User: How can an antibody grip a site that mixes exposed strand backbone, small polar side chains, hydrophobic patches and charges of both signs? The target is a DUF6894 domain-containing protein from Alphaproteobacteria.

Target sequence: MGRFYFHLKSAGVVIPDEEGQDLPSLSVAQCEALSSARELLANAIKAGRSELPESFVIADEEGRVLDTIQLATVRPKSLNK

Starting antibody Fv: VH: QVQLQQPGTDLVKPGASVKLSCKASGYDFTDNLMHWVKQRPGQGLEWIGNIYPANGSTNQNEKFKNKATLTVDKSSSTAYMHLSSLTSEDSAVYYCAILQNSSFYWGQGTTLTVSS VL: DIVMTQSQKFMSTSVGDRVSVTCKASQNVYIALAWYQQKPGQSPKALIYSATDRKSGVPDRFTGSGSGTDFTLTISDVQSEDLTEYFCEQHDSTPVTFGGGTKLEIK

Structure prediction before any mutation:
């Protein structure tokens, strides 16, 4: 159990997650970040936006970056229908 | 793209110490934990620890607490691992690695040989 | 420490076959499991992350499945370049731990 922060990085600017979220482990945080990244990609497509953030940054309470999810490498789950 | 450059080999005598290097590029060195891993034939892979370059804080495997010391030089984007009191059991390949996209990207590895 | 067990050190297979490499964690690691390929003299290369997601550039014949404690890497239509070593890794908690490895060999 730990508190994880999901910062959004775009064009050298960090949009901080001020609240964080209590989750059982880094694995759960990674799943949440991946799901959020996929949703951001889908929403950008719907809105016709050409710019996406660079990455989701997963950090701990001490501000240490534990993992980074690059949005350019994220593939949407099936869009069949 | 992430690149982690390590020297290929190092040969040292028992009882000495060595400082292994890992030069990073292609990502923000200061904002990402740098991990170190030991690989010996037949013994598998063992995580040594990590260091956060922005402030130098470390988290180390208790097994290596008195063997390895992790440091960084932010100006050269280089991580270091100092191994002390070398024995034949320290002969191994040592990797630096970073966790990105939920998997490790590995350096080239340094083969350390401790021999009389 | 979380023990990662790959029960088979060696598996015999043939080009064109389907083979499954297994990995068992001593406690729940959720989906914080990655699979790596390592050829002799080379550093590991990530194949699968988050237990089931394929890394960019990895052929479709590699699939990961499982969650929690039981994980499988399946290679369909085995190619000659796939006859090498595979290991799992968990990063749900420290220390990070690795499976002992499974070498695929020609039958």

Expert: It has to replace the hydrogen bonds that polar groups lose when water is displaced. All structures and binding outcomes here are computed predictions, not measurements.

With each chain numbered sequentially, the heavy chain starts out along target G63 to Q70, largely a strand, and reaches target K9. The light chain meets target S25 and the adjoining helix through R38.

User: What does heavy S102A + light Y30F do?

Expert: Heavy S102, in CDR-H3, hydrogen-bonds to target D67 through both backbone and side chain, while light Y30, in CDR-L1, rests against target S27. The variant ranks far better and becomes the best design so far. Heavy A102 keeps the backbone bond and meets target Q30, light F30 has no stable contact, and the heavy chain gains backbone bonds to target V65 and D67. It may sit better along the strand, but neither mutation can be credited alone.

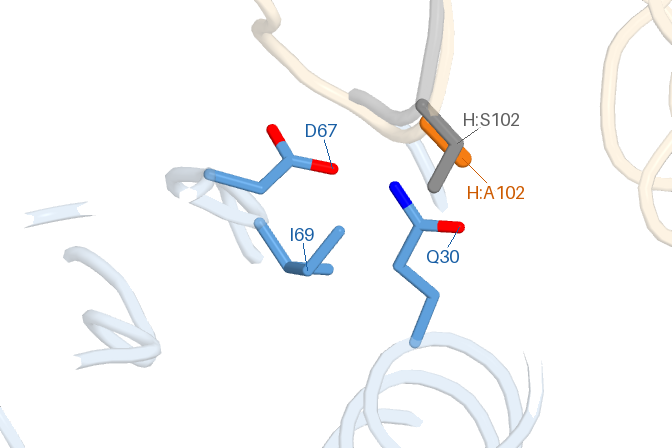
Heavy S102A is shown with target Q30, D67 and I69, with the old side chain gray, the new one orange and target residues blue. Dashes in these pictures mark polar contacts in a single prediction; the description keeps to bonds found in a majority of the models.

User: What about heavy L33T?

Expert: Heavy L33, in CDR-H1, lies against target L66. The mutation is predicted to impair binding and is dropped. Threonine adds a hydrogen bond to the backbone of target V65, but the L66 contact goes, and heavy D31 and N32 lose contacts with V65. In this background, the losses seem to outweigh the gain.

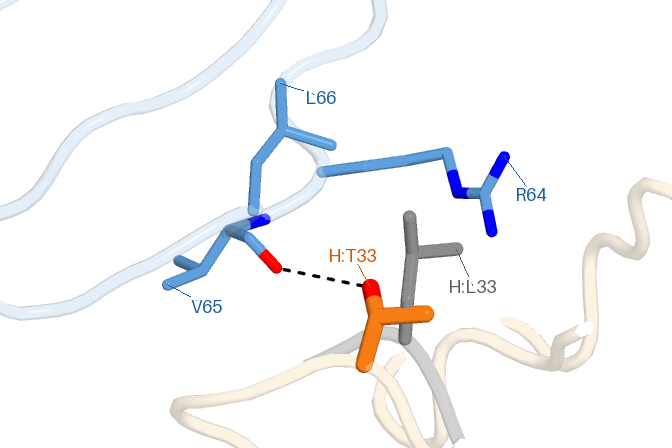
Heavy L33T is shown with target R64, V65 and L66.

User: And light A32N + H91T + D92Y?

Expert: Light A32 touches target S27. In CDR-L3, light H91 hydrogen-bonds to target Q30, and light D92 to target S25 and S27. This variant ranks far worse and is discarded. No reliable pose emerges, so disruption of that polar network is only a plausible explanation.

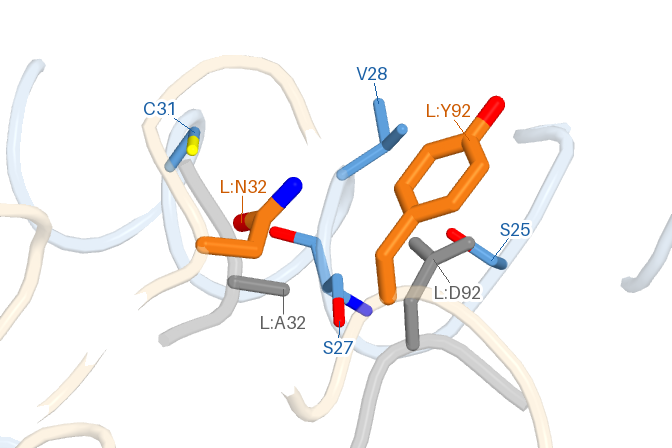
Light D92Y and A32N appear beside target S25, S27, V28 and C31.

User: How does light S50Q fare?

Expert: Light S50, in CDR-L2, only grazes target L34. The variant is expected to be a stronger binder and is carried forward. Glutamine lies against L34 and hydrogen-bonds to the backbone of target S27. Its extra length probably spans a gap to the helix that serine cannot.

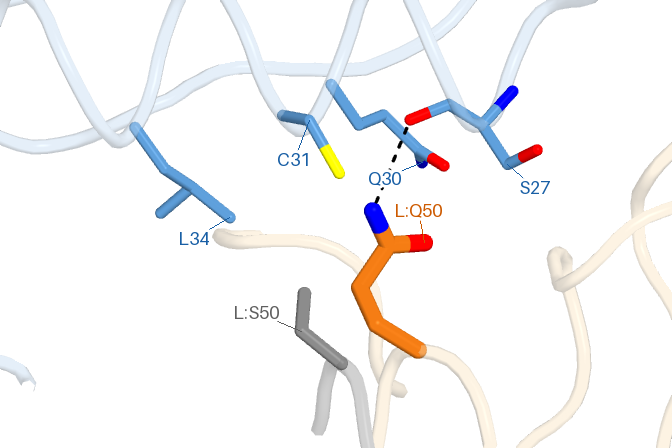
Light S50Q is shown with target S27, Q30, C31 and L34.

User: What happens with heavy Y52N + light I31A + light D92E?

Expert: At this stage heavy Y52, in CDR-H2, has no stable contact. Light I31 brushes target S27 and C31, and light D92 brushes target S25 and L26. The variant ranks about the same and is not adopted. Light A31 bonds to S27 through its backbone, light E92 reaches the backbone of L26, and heavy N52 skims target G63 and R64. Heavy L33 loses target L66, which may offset the gains.

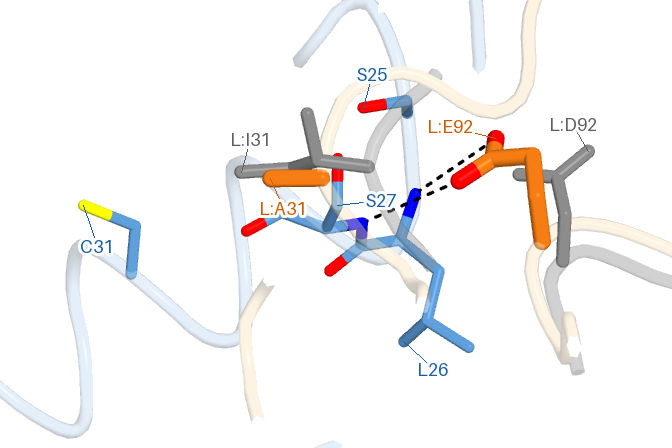
Light D92E and I31A appear with target S25, L26, S27 and C31.

User: What about heavy D31N?

Expert: Heavy D31, in CDR-H1, has no persistent partner in the best design so far. The mutation is predicted to be tolerated, without benefit, and is not kept. Heavy N31 forms a backbone-to-backbone bond with target V65, while heavy L33 loses target L66, possibly an even trade.

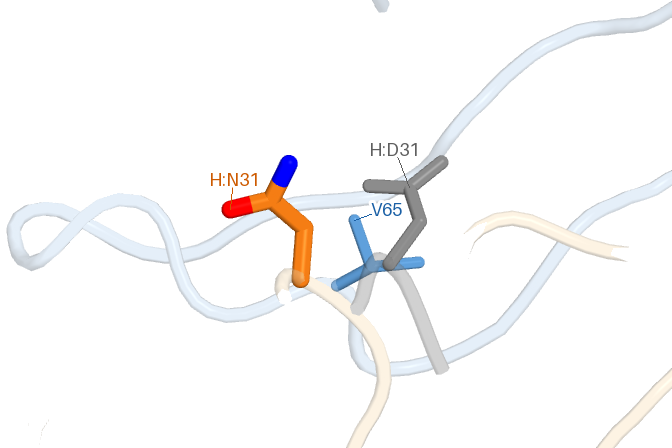
Heavy D31N is shown near target V65, with the old binder laid onto the new pose.

User: And heavy D28L + L33I + L99I?

Expert: Heavy D28 lightly touches target K9, heavy L33 meets target L66, and heavy L99 lies against target L66 and D67. The variant underperforms in silico and is dropped. Heavy L28 finds no lasting partner, I33 shifts to target R64 and V65, and I99 retains only D67. Uncovering L66 or removing the charge near K9 could be responsible.

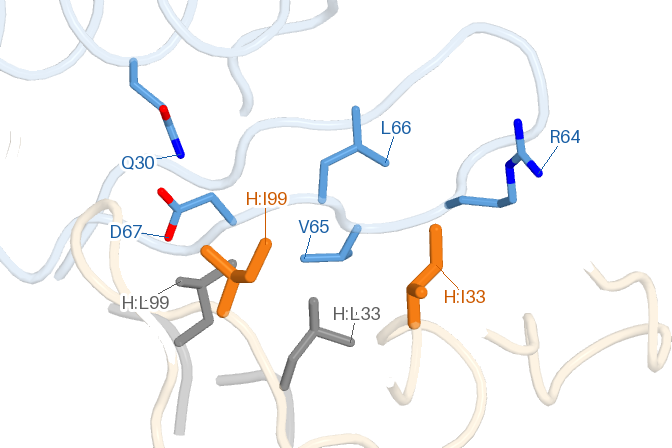
Heavy L99I and L33I appear with target Q30, R64, V65, L66 and D67.

User: What does heavy Q100K do?

Expert: Heavy Q100, in CDR-H3, makes glancing contact with target D67, T68 and Q70. The lysine variant is expected to be a weaker binder, so glutamine stays. Yet lysine lies against T68 and Q70 and bonds to D67 through its backbone. These added contacts do not explain the result.

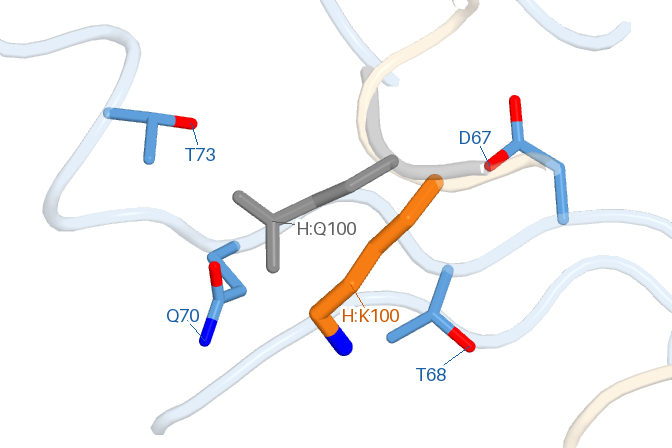
Heavy Q100K is shown with target D67, T68, Q70 and T73.

User: How about heavy D31N + light Q50D + light D92E?

Expert: Heavy D31 lacks a stable contact, light Q50 engages target L34 and the S27 backbone, and light D92 grazes target S25 and L26. The combination is predicted to be severely damaging and is rejected, with no dependable pose. Suspicion falls on light Q50D, which would put a shorter, charged side chain beside a leucine. The other mutations appeared in neutral variants, though nothing isolates this one.

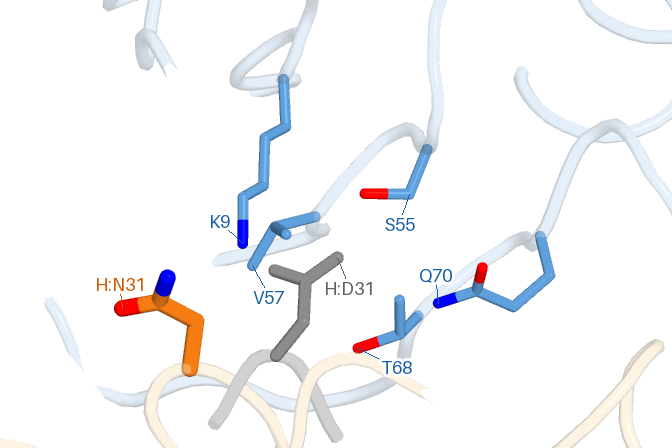
Heavy D31N appears with target K9, S55, V57, T68 and Q70, with the variant laid onto the earlier design's pose.

User: What happens with light H91N?

Expert: Light H91 hydrogen-bonds to target Q30 on the helix. Replacing it is predicted to impair binding greatly, so histidine stays. Asparagine only brushes target L26, S27 and Q30, probably because it is too short to preserve the bond. A new bond from heavy N32 to target T68 does not compensate.

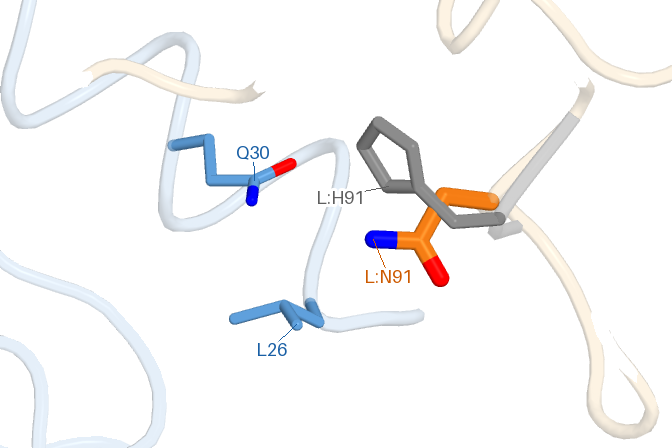
Light H91N is shown with target L26 and Q30, with the old binder laid onto the new pose.

User: And heavy L33R + light Y49R?

Expert: Heavy L33 covers target L66, and light Y49, a framework residue, covers target L34. The variant ranks worse and is set aside. Heavy R33 bonds to the backbone of target V65, while light R49 sits close to target R38. Lost hydrophobic contact and repulsion between positive charges are both plausible costs.

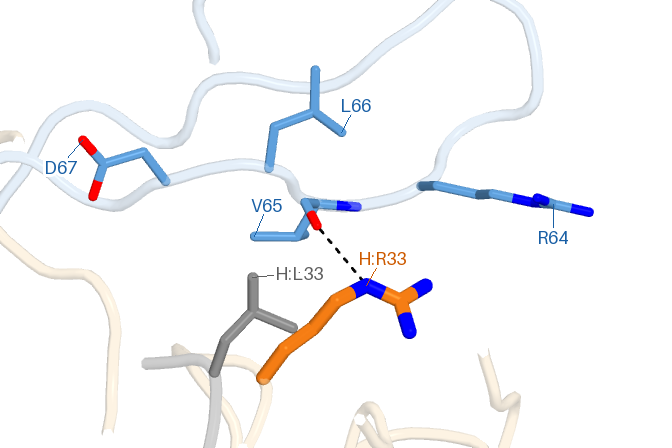
Heavy L33R appears with target R64, V65, L66 and D67.

User: What about heavy L33T + light I31A + light D92E?

Expert: Heavy L33 rests on target L66, light I31 skims target S27 and C31, and light D92 skims target S25 and L26. This variant outperforms the best design so far in silico and replaces it. Heavy T33 bonds to the backbone of target V65, and the backbone of light A31 bonds to S27. The longer light E92 lies against S25 and bonds to the L26 backbone. Heavy D31 also gains a salt bridge to target K9, and heavy N32 a bond to target T68.

Heavy L33T ranked worse alone, before light S50Q, and the light pair was part of a neutral variant. The benefit therefore appears to depend on the surrounding sequence.

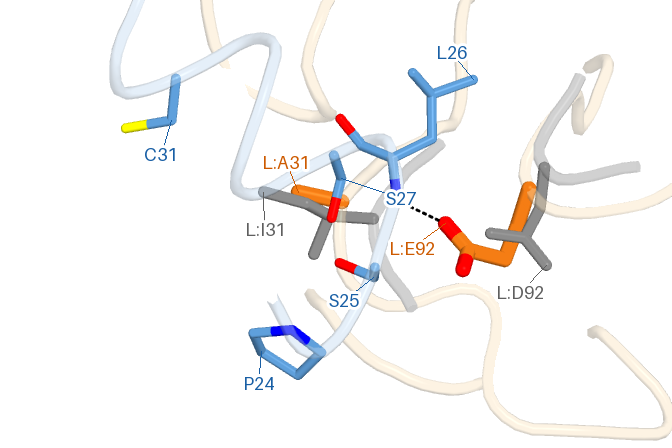
Light D92E and I31A are shown with target P24, S25, L26, S27 and C31.

User: How does heavy N50R fare?

Expert: Heavy N50, in CDR-H2, scarcely reaches target R64. The ranking is essentially unchanged, and the mutation is not kept. Arginine brings a like charge near R64, while light E92 gains contact with target L26. Perhaps these flexible arginines can remain solvated, softening the repulsion.

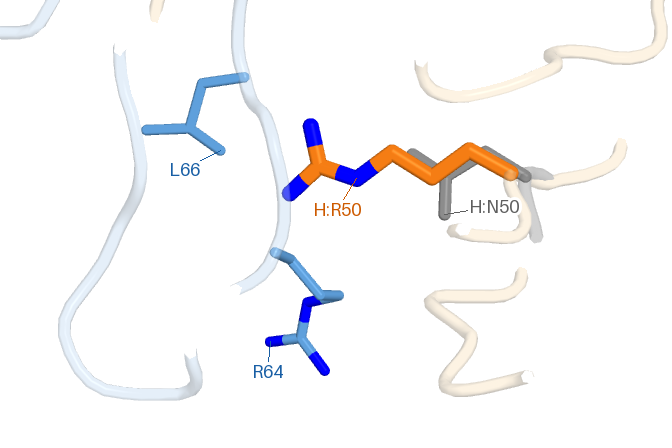
Heavy N50R appears beside target R64 and L66.

User: What does heavy D28W + N101W do?

Expert: Heavy D28 forms a salt bridge with target K9. Heavy N101 bonds through its backbone to target D67 and T68, touches I69, and hydrogen-bonds to T73 and the Q70 backbone. The variant is expected to be a much weaker binder and is discarded. Heavy W28 meets target E54 and Q70, and heavy W101 adds target L34 and L71. However, that salt bridge and the T73 bond disappear, as does the heavy Q100 backbone bond to D67. Added bulk seems a poor substitute for these polar contacts.

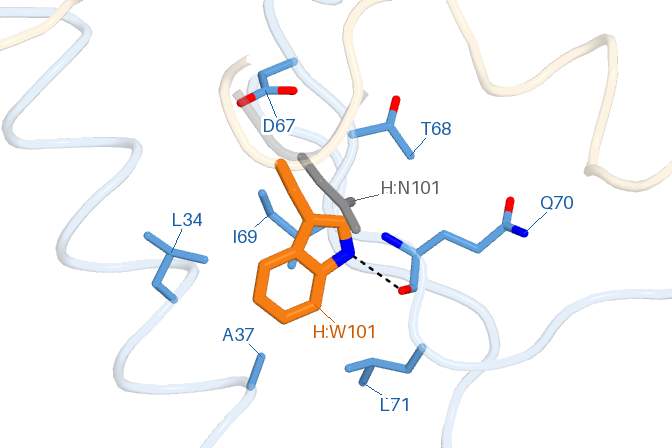
Heavy N101W is shown with target L34, A37 and D67 through L71.

User: And heavy N32W + heavy N101D + light T52D?

Expert: Heavy N32 bonds to target T68, heavy N101 holds the target strand and T73, and light T52 has no regular partner. The variant underperforms badly in silico and is dropped. Without a trustworthy pose, the cause is uncertain. Tryptophan may crowd the strand, and aspartate lacks the amide with which asparagine donates hydrogen bonds.

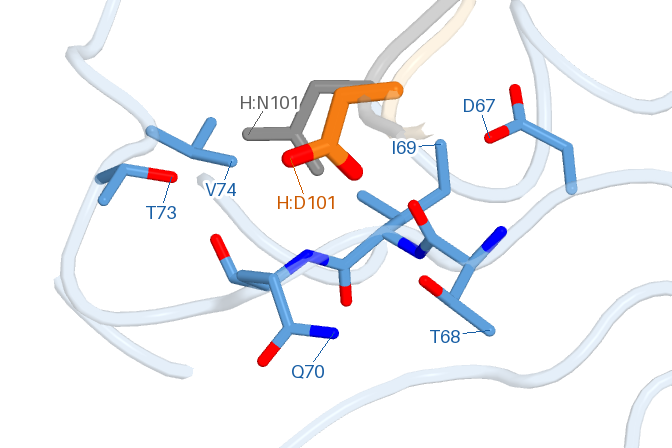
Heavy N101D appears with target D67 through Q70, T73 and V74, with the variant laid onto the earlier design's pose.

User: What about heavy Y52N?

Expert: Heavy Y52 now leans against target R64 and V65. The mutation is predicted to improve binding and is carried forward. Asparagine only grazes target G63 and V65. Elsewhere, heavy N32 settles against target T68 and light E92 against target L26, while heavy A102 loses target Q30. Removing the ring may let other loops seat better, though its earlier appearance in a neutral variant suggests that context matters.

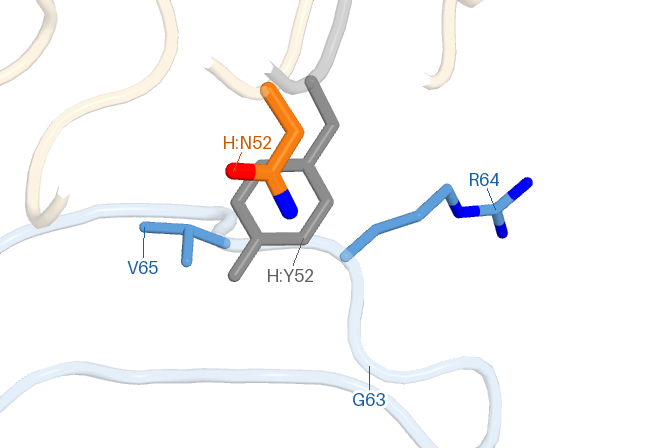
Heavy Y52N is shown with target G63, R64 and V65.

User: What happens with heavy L99Y + light D53E?

Expert: Heavy L99 lies against target D67, and light D53, in CDR-L2, forms salt bridges with target R38 and K77. The variant ranks far worse and is rejected. It has no credible pose to inspect. Tyrosine may be too bulky, or glutamate may misplace the charge, but the effects cannot be separated.

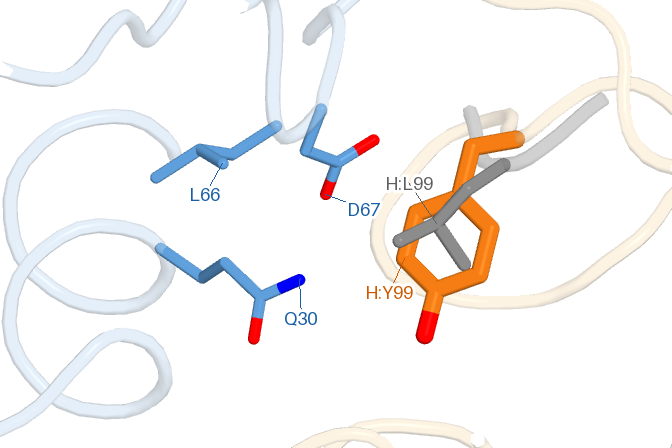
Heavy L99Y appears with target Q30, L66 and D67, with the variant laid onto the earlier design's pose.

User: Which design is best overall?

Expert: It carries heavy L33T + Y52N + S102A and light Y30F + I31A + S50Q + D92E. It ranks far better than the start, and its interface is predicted with confidence.

Final sequence: VH: QVQLQQPGTDLVKPGASVKLSCKASGYDFTDNTMHWVKQRPGQGLEWIGNINPANGSTNQNEKFKNKATLTVDKSSSTAYMHLSSLTSEDSAVYYCAILQNASFYWGQGTTLTVSS VL: DIVMTQSQKFMSTSVGDRVSVTCKASQNVFAALAWYQQKPGQSPKALIYQATDRKSGVPDRFTGSGSGTDFTLTISDVQSEDLTEYFCEQHESTPVTFGGGTKLEIK

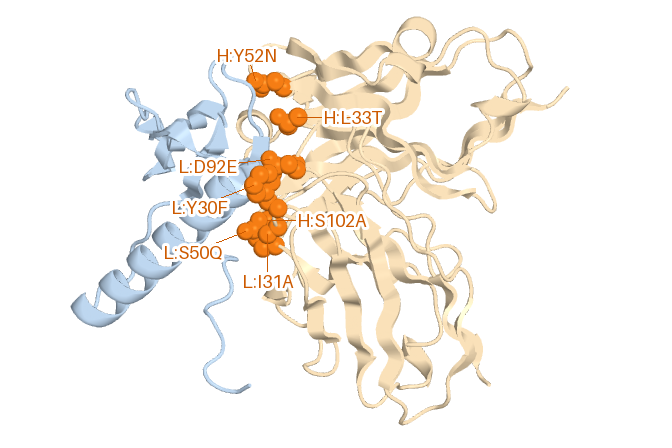
The whole final complex shows the target in pale blue and the binder in pale orange, with side chains that differ from the start as orange spheres.

User: What does this target want from a binder?

Expert: Along the target strand, the predictions favor hydrogen bonds involving backbone. Heavy Q100, N101 and A102 present their backbone to target D67, with N101 also engaging T68, Q70 and T73. Small polar side chains at heavy 32 and 33 meet target T68 and V65, although threonine at 33 is favored only in combination. Leucine suits heavy 99, and heavy 52 needs no ring.

Around the target helix, they favor histidine at light 91 for target Q30 and glutamine at light 50 to reach target L34, both supported by single mutations. Light Y49 also covers L34, alanines at light 31 and 32 fit beside target S27, and light E92 bonds to the nearby target backbone. Acidic residues complete the interface, with heavy D28 and D31 facing target K9, and light D53 facing target R38 and K77.

The predictions argue against asparagine at light 91 and lysine at heavy 100. Less certainly, because the mutations came in groups, they disfavor large aromatics at heavy 28, 32, 99 and 101 or light 92, aspartate at light 50, and a positive charge beside target R38. Overall, they favor well-placed polar groups over added bulk.